# A nanobody against a Stenotrophomonas helix-hairpin-helix protein

The starting design is a 112-residue nanobody (VHH) with no dependable modelled position on its target, a helix-hairpin-helix domain-containing protein from Stenotrophomonas. The target sequence may represent just one domain.

Target: MLLMWPAHAADRIDINTADASMLEQGLANVGPRRAEAIVAYRRQHGPFLRVEELARVKGIGTATVERNRQRMTAGIRTMPVEEPPRKEAPRSVPRR

Starting design: EVQLVESGGGLVQAGGSLRLSCVASGITLDNNRNAWYRQPPGNERDWVATIADDITAYADSVKGRFTVSRDNAKNTLYLQMNSLEPEDTATYYCWDDEHKIWGQGTLVTVSS

A model of the two together, with the target as the first chain:
């Protein structure tokens, strides 16, 4: 069995580049007002780093993100922040 | 009193480096979506870099030259700017998305 995603992986909506019409037509529970809010958010606040950040847009909650998770992508290259958690939490007293 | 205060701007020669700081008070930056923007003279404010949780992202024009980081113990967001170009001349602002607040800005001037 081929386990790769079907050829319409290129059909996912890029929430960082799609215009309001594409967002409205491509995303469930996203009408004209919400689509315009997505475009306004990314213009004012920079691109979405992950699709989960769509929930930062007024009128869009995590349920809408989950409903659309397989229909959208955030077209941007991200890099991890490599700051490990502090092992010396308040319960441990550092010697220095 | 919630505020963000940027510092570290100044005049620098092309090819030089600067490190900007943004100190938060009245809020914690921890895992917030924090970002740097810049406004070149006479132009709109443009996105530069974002840090959220454990990931970062950069505008194409600064990728490889700028690094955003955060020190949660100091409640401070940083922007390390290397290989500066005259096109990087702008007022730099920090942003906290959780509280929807801007800093007042710090001017960076890059001379050729």
């Amino acid at each position: 069995m081929l386990l790769m995603w079907p050829a319409h992986a290129a059909d996912r909506i890029d929430i960082n580049t799609a215009d309001a019409s594409m967002l409205e037509q491509g995303l469930a529970n996203v009408g004209p007002r919400r689509a315009e809010a997505i475009v306004a958010y990314r213009r004012q606040h920079g691109p979405f780093l992950r699709v989960e950040e769509l929930a930062r847009v007024k009128g869009i909650g995590t349920a809408t993100v989950e409903r659309n998770r397989q229909r959208m992508t955030a077209g941007i290259r991200t890099m991890p922040v490599e700051e490990p958690p502090r092992k010396e939490a308040p319960r441990s007293v550092p010697r220095r | 009193e919630v505020q963000l205060v940027e510092s570290g701007g100044g005049l620098v020669q092309a090819g030089g480096s600067l490190r900007l700081s943004c100190v938060a008070s009245g809020i914690t930056l921890d895992n917030n979506r924090n970002a740097w923007y810049r406004q070149p003279p006479g132009n709109e404010r443009d996105w530069v870099a974002t840090i959220a949780d454990d990931i970062t992202a950069y505008a194409d024009s600064v990728k490889g030259r700028f690094t955003v980081s955060r020190d949660n113990a100091k409640n401070t967001l940083y922007l390390q700017m290397n290989s500066l170009e005259p096109e990087d001349t702008a007022t730099y602002y920090c942003w906290d998305d959780e509280h929807k607040i801007w800093g007042q800005g710090t001017l960076v001037t890059v001379s050729s």

All structures here are computed, and every gain or loss in binding is a prediction that no measurement has checked. Residues are numbered sequentially along each chain, not by an antibody scheme. Changes are always in the binder, and each design is made from and compared with the reference, the best design so far.

## The three CDR loops

Design 1 changes Arg33 to Trp in CDR1 and Ile55 to Tyr in CDR2, and it underperforms the starting design in silico. Both changes introduce aromatic rings, and one removes a positive charge. Neither binder settles into a reliable position, so there are no contacts to explain the difference.

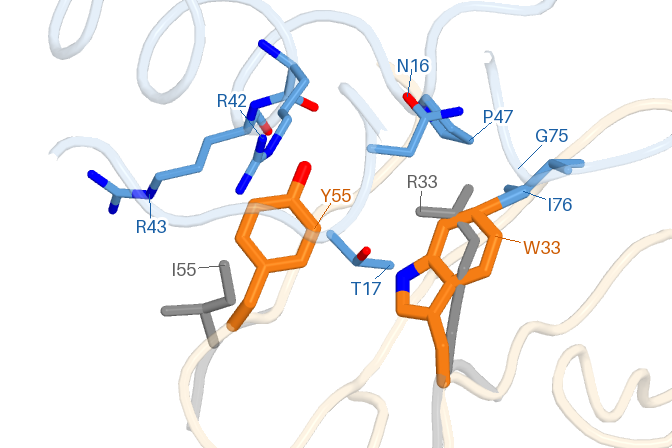
Arg33 to Trp and Ile55 to Tyr near target Arg42, Arg43, Pro47 and Ile76, with old side chains gray, new ones orange and target residues blue. Only one of the repeated predictions is pictured each time, with dashes for its possible hydrogen bonds; the description keeps to bonds found in a majority of the models.

Design 2 changes Trp95 to Gln and Glu98 to Asp, both in CDR3. Predicted binding is improved, and this becomes the reference. A defined interface appears: Gln95 hydrogen-bonds to target His45, and Asp98 forms a salt bridge with target Arg56. Asp carries the same charge as Glu on a shorter side chain, so placement may matter as much as charge, although either change could account for the gain.

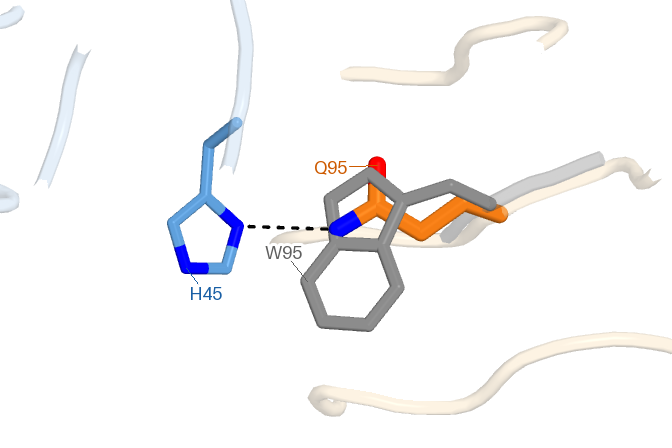
Trp95 to Gln, shown with target His45.

## CDR2 and the surface it faces

Design 3, with Ala52 to Leu and Tyr58 to Thr in CDR2, outperforms the reference in silico and replaces it. Where Ala52 only grazed target Leu49 and Glu53, Leu52 rests against both and against target Arg50. Leucine suits such a surface, since even charged side chains have nonpolar stems. Position 58 brushes target Met79 before and after.

The binder also shifts. Its Arg33 gains a hydrogen bond to target Tyr41, its Trp47 gains one to the backbone of target His45, and its Tyr37 trades a bond to that backbone for one to the histidine side chain. Binder Ile51 and Asp54 let go of target Val81.

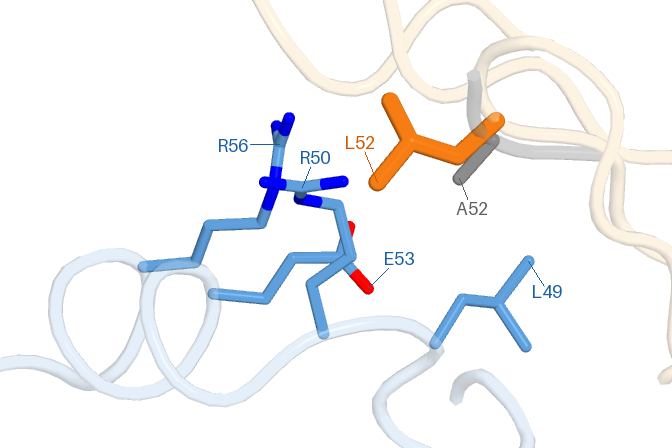
Ala52 to Leu, shown with target Leu49, Arg50, Glu53 and Arg56.

Design 4 changes Leu52 to Ile and Ala57 to Tyr in CDR2, and predicted binding is sharply reduced. The model can no longer place the binder with confidence. In the reference, Ala57 lies against target Pro47, where a tyrosine ring may not fit. Isoleucine branches closer to the backbone than leucine and may also sit poorly against target Leu49.

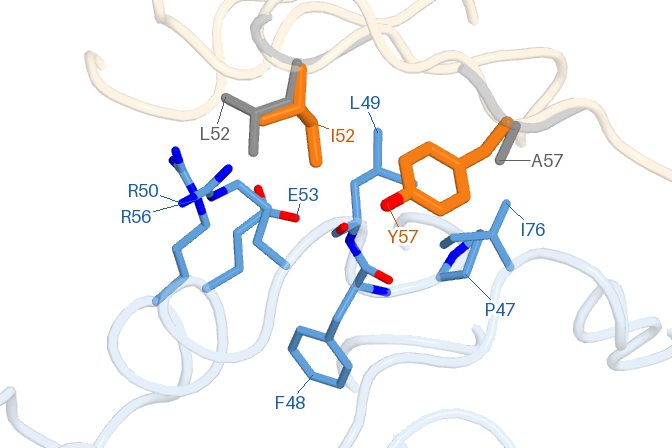
Leu52 to Ile and Ala57 to Tyr on the reference pose, with target Pro47, Leu49, Arg50 and Glu53.

Design 5 pairs Ala57 to Tyr with Thr58 to Ile and is predicted to be strongly deleterious. Again no stable pose emerges, this time with Leu52 intact. Because Thr58 has only a glancing contact with target Met79, crowding between Tyr57 and target Pro47 is the likelier cause.

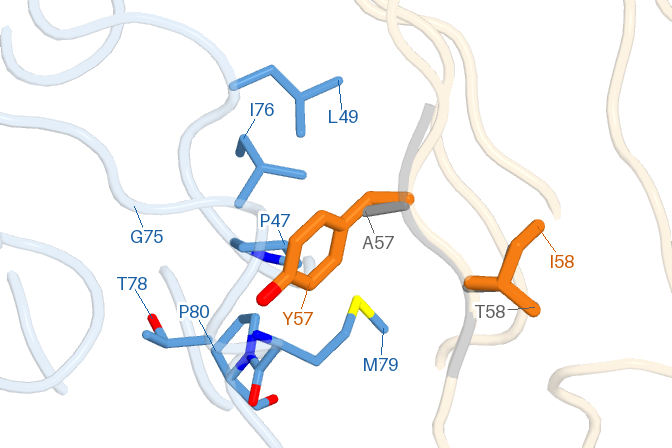
Ala57 to Tyr and Thr58 to Ile on the reference pose, with target Pro47, Leu49 and Met79.

Design 6 changes Leu52 to Lys and Asp98 to Asn. It underperforms by a wide margin in silico and has no dependable pose. Lysine puts a charge where leucine packed beside target Leu49 and the positive Arg50. Asparagine keeps the shape of aspartate but lacks the charge needed for the salt bridge to target Arg56.

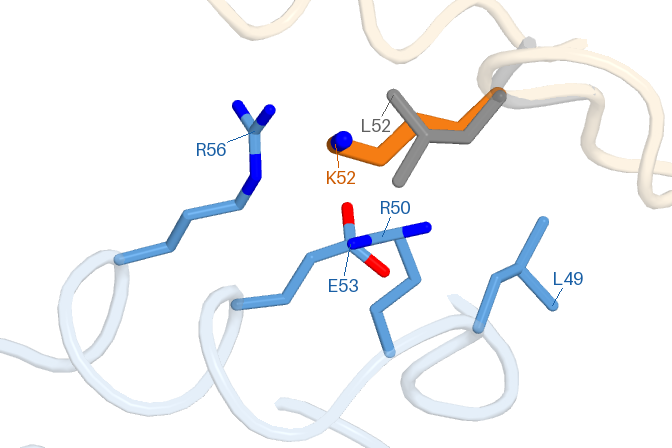
Leu52 to Lys on the reference pose, with target Leu49, Arg50, Glu53 and Arg56.

In design 7, Ile55 to Val and the CDR3 change Asp97 to Gly leave predicted binding greatly reduced. Asp97 hydrogen-bonds to target Tyr41 and pairs with target Arg56, whereas glycine merely skims target His45. Position 55 leaves target Leu49 and Arg50 for Thr78.

As the binder moves, its Arg33 loses contact with target Tyr41 and Arg56, and its Tyr37 loses the bond to target His45. CDR2 instead packs against target Val81 and makes backbone hydrogen bonds with Met79 and Val81. These new contacts apparently cannot make up for the losses.

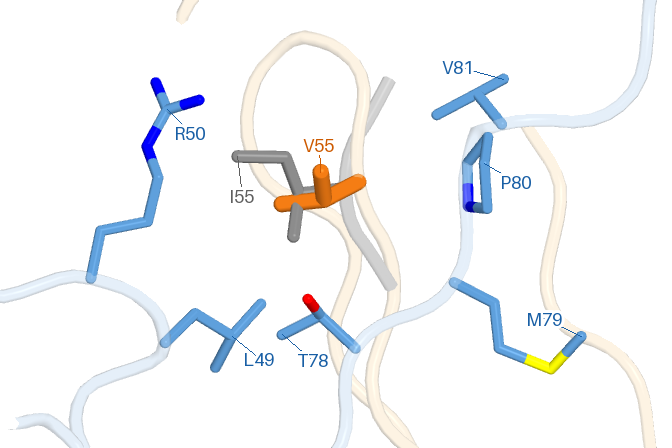
Ile55 to Val, shown with target Leu49, Arg50, Thr78 and Val81.

Design 8 combines Asn31 to Gly in CDR1 with Thr58 to Tyr, and the pair is predicted to be neutral, so the reference stays. Position 31 has no lasting target contact in either form. Tyr58 leans on target Met79 more fully than threonine does, with no evident benefit. Since restoring this tyrosine seems to cost nothing, Leu52 is the more probable source of the gain in design 3.

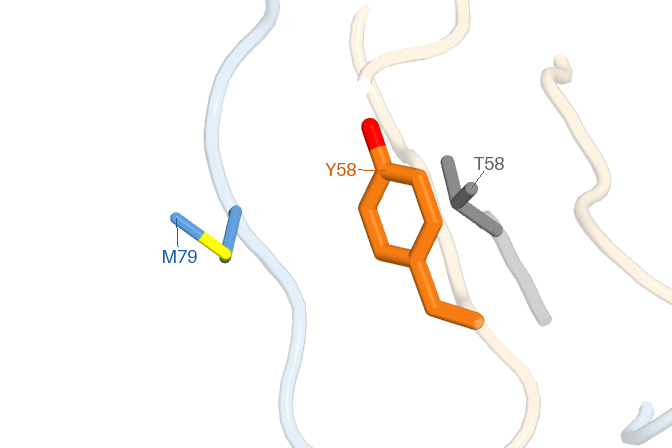
Thr58 to Tyr, shown with target Met79.

Design 9 changes Ile51 to Val and Leu52 to Lys in CDR2, and it underperforms in silico. Lys52 only brushes target Leu49, Glu53 and Arg56, and forms no salt bridge with the glutamate. Position 51 swaps a faint contact with target Leu49 for packing against Val81. The binder slides toward target Thr78 and Val81, giving up the hydrogen bonds gained in design 3, which suggests that snug packing at 52 helps hold its orientation.

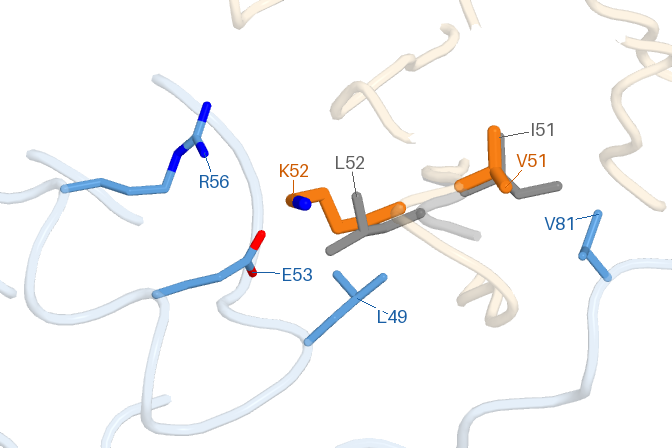
Ile51 to Val and Leu52 to Lys, shown with target Leu49, Glu53, Arg56 and Val81.

Design 10 carries Leu52 to Arg and Ala57 to Phe. Predicted binding is heavily reduced, and the pose becomes uncertain. Arginine brings positive charge close to target Arg50 and Arg56, while phenylalanine puts a ring where alanine met target Pro47. Either could be responsible.

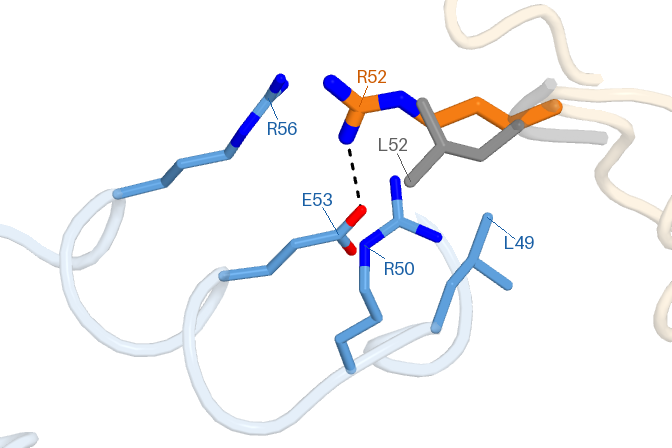
Leu52 to Arg, shown with target Leu49, Arg50, Glu53 and Arg56.

## Charged residues and their neighbors

Design 11 changes Arg33 to Asn and Asp98 to Glu, a combination predicted to be highly deleterious. No reliable pose remains. In the reference, Arg33 hydrogen-bonds to target Tyr41 and to the backbone of target His45, Gly46 and Pro47. It also lies against target Glu53 and Arg56, forming a salt bridge with the former. Asparagine has neither the reach nor the charge for all this, and the longer Glu98 may be misaligned with target Arg56.

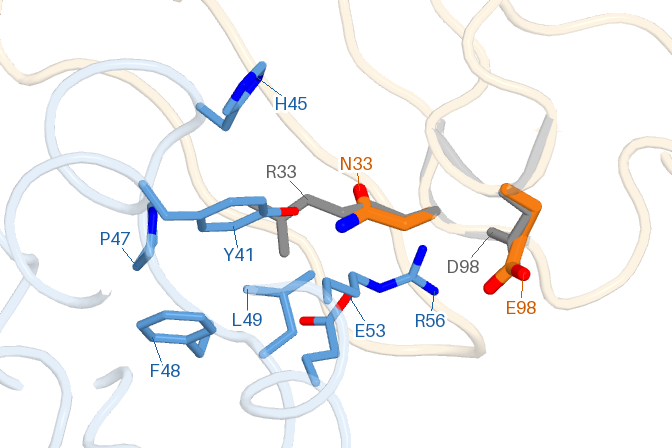
Arg33 to Asn and Asp98 to Glu on the reference pose, with target Tyr41, His45, Glu53 and Arg56.

With Leu52 to Phe and Asp98 to Glu, design 12 underperforms severely in silico and cannot be placed reliably. Phenylalanine is hydrophobic, but its rigid ring may not match the surface formed by target Leu49, Arg50 and Glu53. Every design with Glu98 so far lacks a defined pose, so keeping the charge opposite target Arg56 may not be enough.

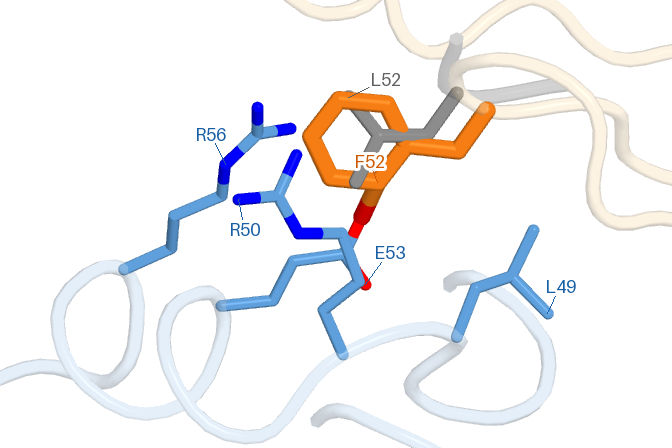
Leu52 to Phe, shown with target Leu49, Arg50, Glu53 and Arg56.

Design 13 changes Leu52 to Ala and Asp97 to Glu, and predicted binding is much reduced, with no settled pose. Alanine gives up most of leucine's packing, yet design 2 held a pose with Ala52. That casts suspicion on Glu97, whose extra carbon may carry the carboxylate out of line with target Tyr41 and Arg56.

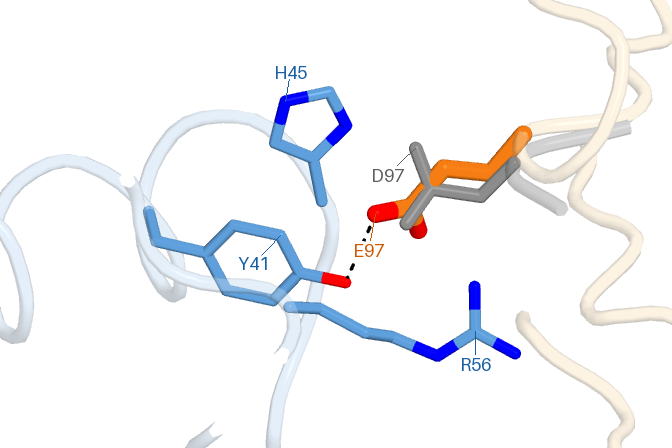
Asp97 to Glu, shown with target Tyr41, His45 and Arg56.

Design 14 combines Asp53 to Arg in CDR2 with Asp98 to Thr and is predicted to be strongly deleterious. The binder again has no clear placement. Its Asp53 lightly touches target Arg50, so arginine there would bring like charges together, and Thr98 cannot form a salt bridge with target Arg56. Both changes remove an acid facing an arginine.

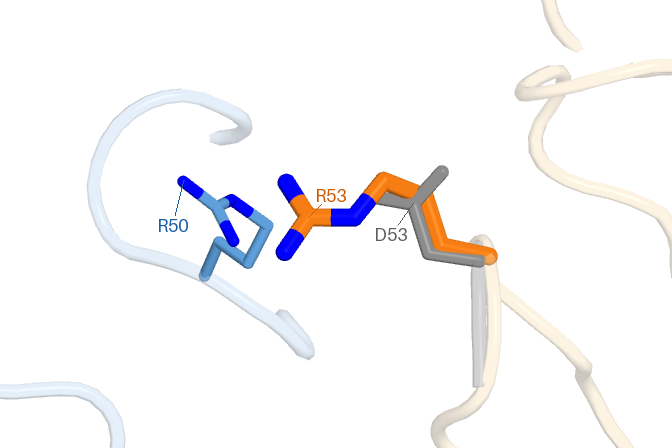
Asp53 to Arg on the reference pose, with target Arg50.

For design 15, Asp53 to Thr and Ile55 to Tyr, predicted binding is reduced. Position 53 moves from the edge of target Arg50 to the edge of Val81, and Tyr55 lies against target Thr78 instead of Leu49 and Arg50. Binder Trp47 loses its hold on target His45, while Tyr37 switches from that side chain to the nearby backbone. The drift resembles designs 7 and 9, and again accompanies a poorer prediction.

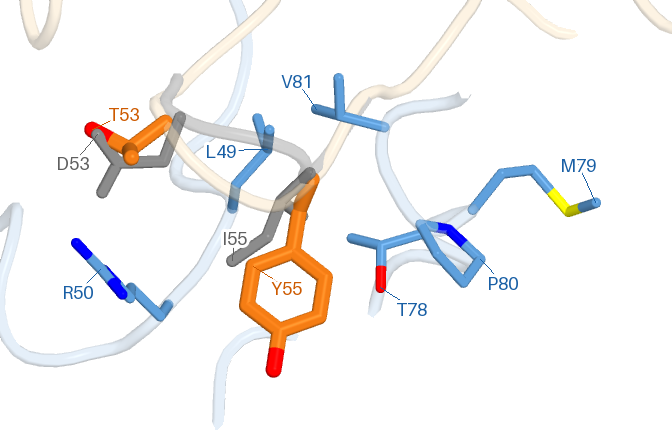
Asp53 to Thr and Ile55 to Tyr, shown with target Leu49, Arg50, Thr78 and Val81.

## CDR3 and the start of CDR2

Design 16 changes Gln95 to Ala and Asp98 to Gly, and it underperforms in silico. In the current reference, Gln95 no longer has a persistent target contact, and alanine adds none. The likelier cost is at 98, where a salt bridge with target Arg56 dwindles to a faint touch. Binder Arg33 also loses contact with target Tyr41 and Arg56, and binder Tyr37 stops packing against target His45.

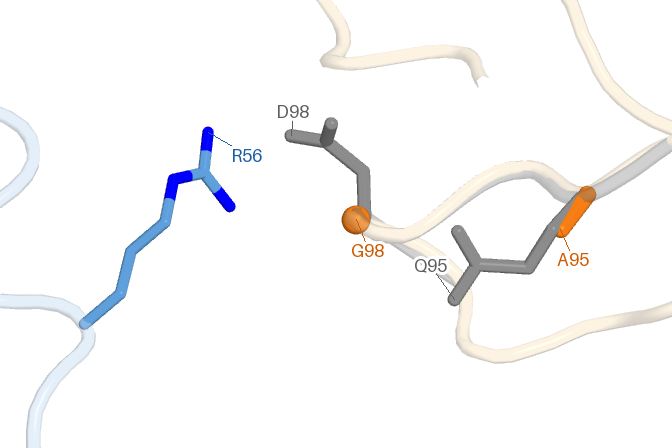
Gln95 to Ala and Asp98 to Gly, shown with target Arg56.

Design 17, with Thr50 to Val in CDR2 and His99 to Asn in CDR3, outperforms the reference in silico and takes its place. Position 50 packs against target Leu49 before and after, but valine replaces a hydroxyl with a methyl group, plausibly a better match for leucine. Position 99 stays clear of the target. Two hydrogen bonds disappear, from binder Arg33 to target Tyr41 and from binder Trp47 to the target His45 backbone, so the contacts do not fully explain the gain.

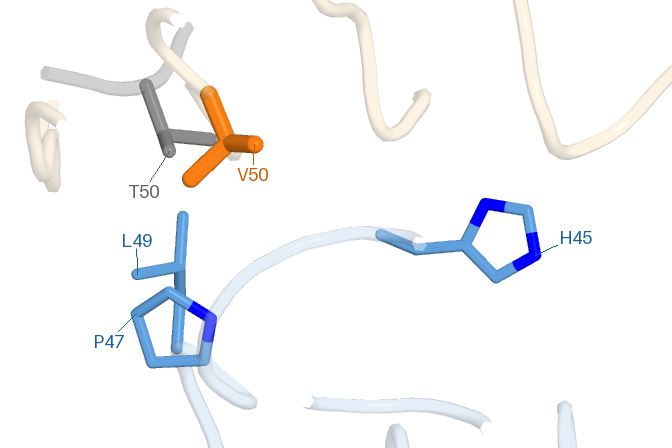
Thr50 to Val, shown with target His45, Pro47 and Leu49.

Design 18 changes Ile51 to Thr and Asp98 to Gln, which together are predicted to be deleterious. Position 51 grazes target Leu49 in both forms. The uncharged Gln98 keeps only marginal contact with target Arg56, and as the binder shifts, its Arg33 also comes away from that residue. The missing salt bridge is the most plausible cause.

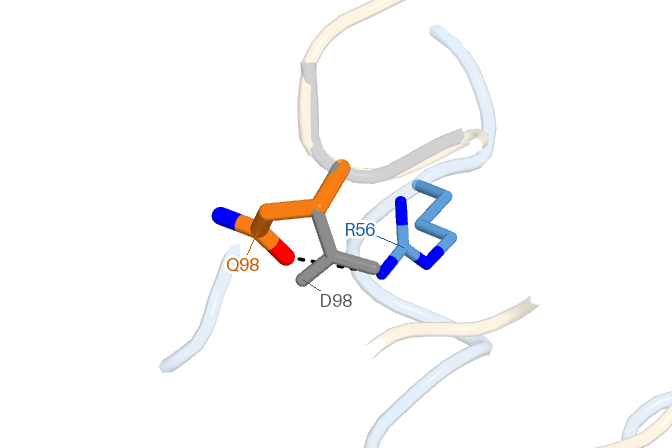
Asp98 to Gln, shown with target Arg56.

## The interface as a whole

Design 17 is the best overall, with a confidently modelled interface and predicted binding greatly improved over the start. It carries Thr50 to Val, Ala52 to Leu, Tyr58 to Thr, Trp95 to Gln, Glu98 to Asp and His99 to Asn.

Final design: EVQLVESGGGLVQAGGSLRLSCVASGITLDNNRNAWYRQPPGNERDWVAVILDDITATADSVKGRFTVSRDNAKNTLYLQMNSLEPEDTATYYCQDDDNKIWGQGTLVTVSS

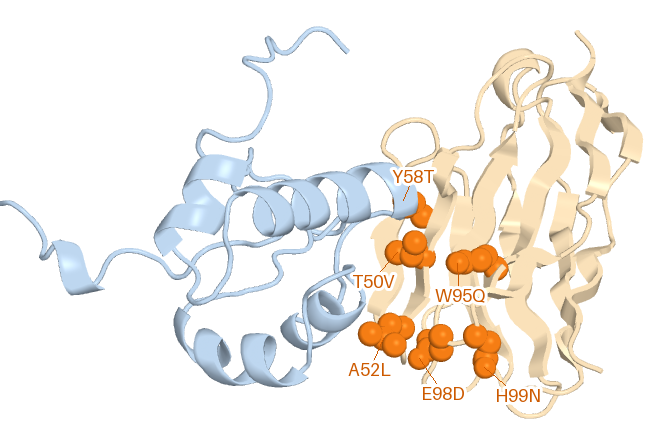
The final complex, with the target pale blue, the binder pale orange and side chains that differ from the start as orange spheres.

Because changes come in pairs, the preferences at single positions are inferences. The predictions favor a binder that covers the target's loop from Gly46 to Arg50 and the helical residues Tyr41, His45, Glu53 and Arg56 beside it.

On the polar side, they favor short acids at binder positions 97 and 98, both paired with target Arg56, with Asp97 also bonding to target Tyr41. Binder Arg33 supplies a long, positive side chain that reaches target Glu53 and the loop backbone, and binder Asp53 forms a salt bridge with target Arg50 in the final model.

On the nonpolar side, they favor medium aliphatic residues, Val50, Leu52 and Ile55, around target Leu49, and a small Ala57 against target Pro47. The framework contributes aromatics: Tyr37 packs against and hydrogen-bonds to target His45, and Trp47 covers target His45 to Pro47. Binder positions 31 and 58 appear more tolerant, while binder Lys63 sits near target Arg77, a possible repulsion that remains untested.

The predictions disfavor rings at binder position 57, positive charge at 52 or 53, replacing Arg33, and lengthening or neutralizing either CDR3 aspartate. They also disfavor changes that draw CDR2 away from target Leu49 and Arg50 toward Thr78 and Val81, even when new contacts form there.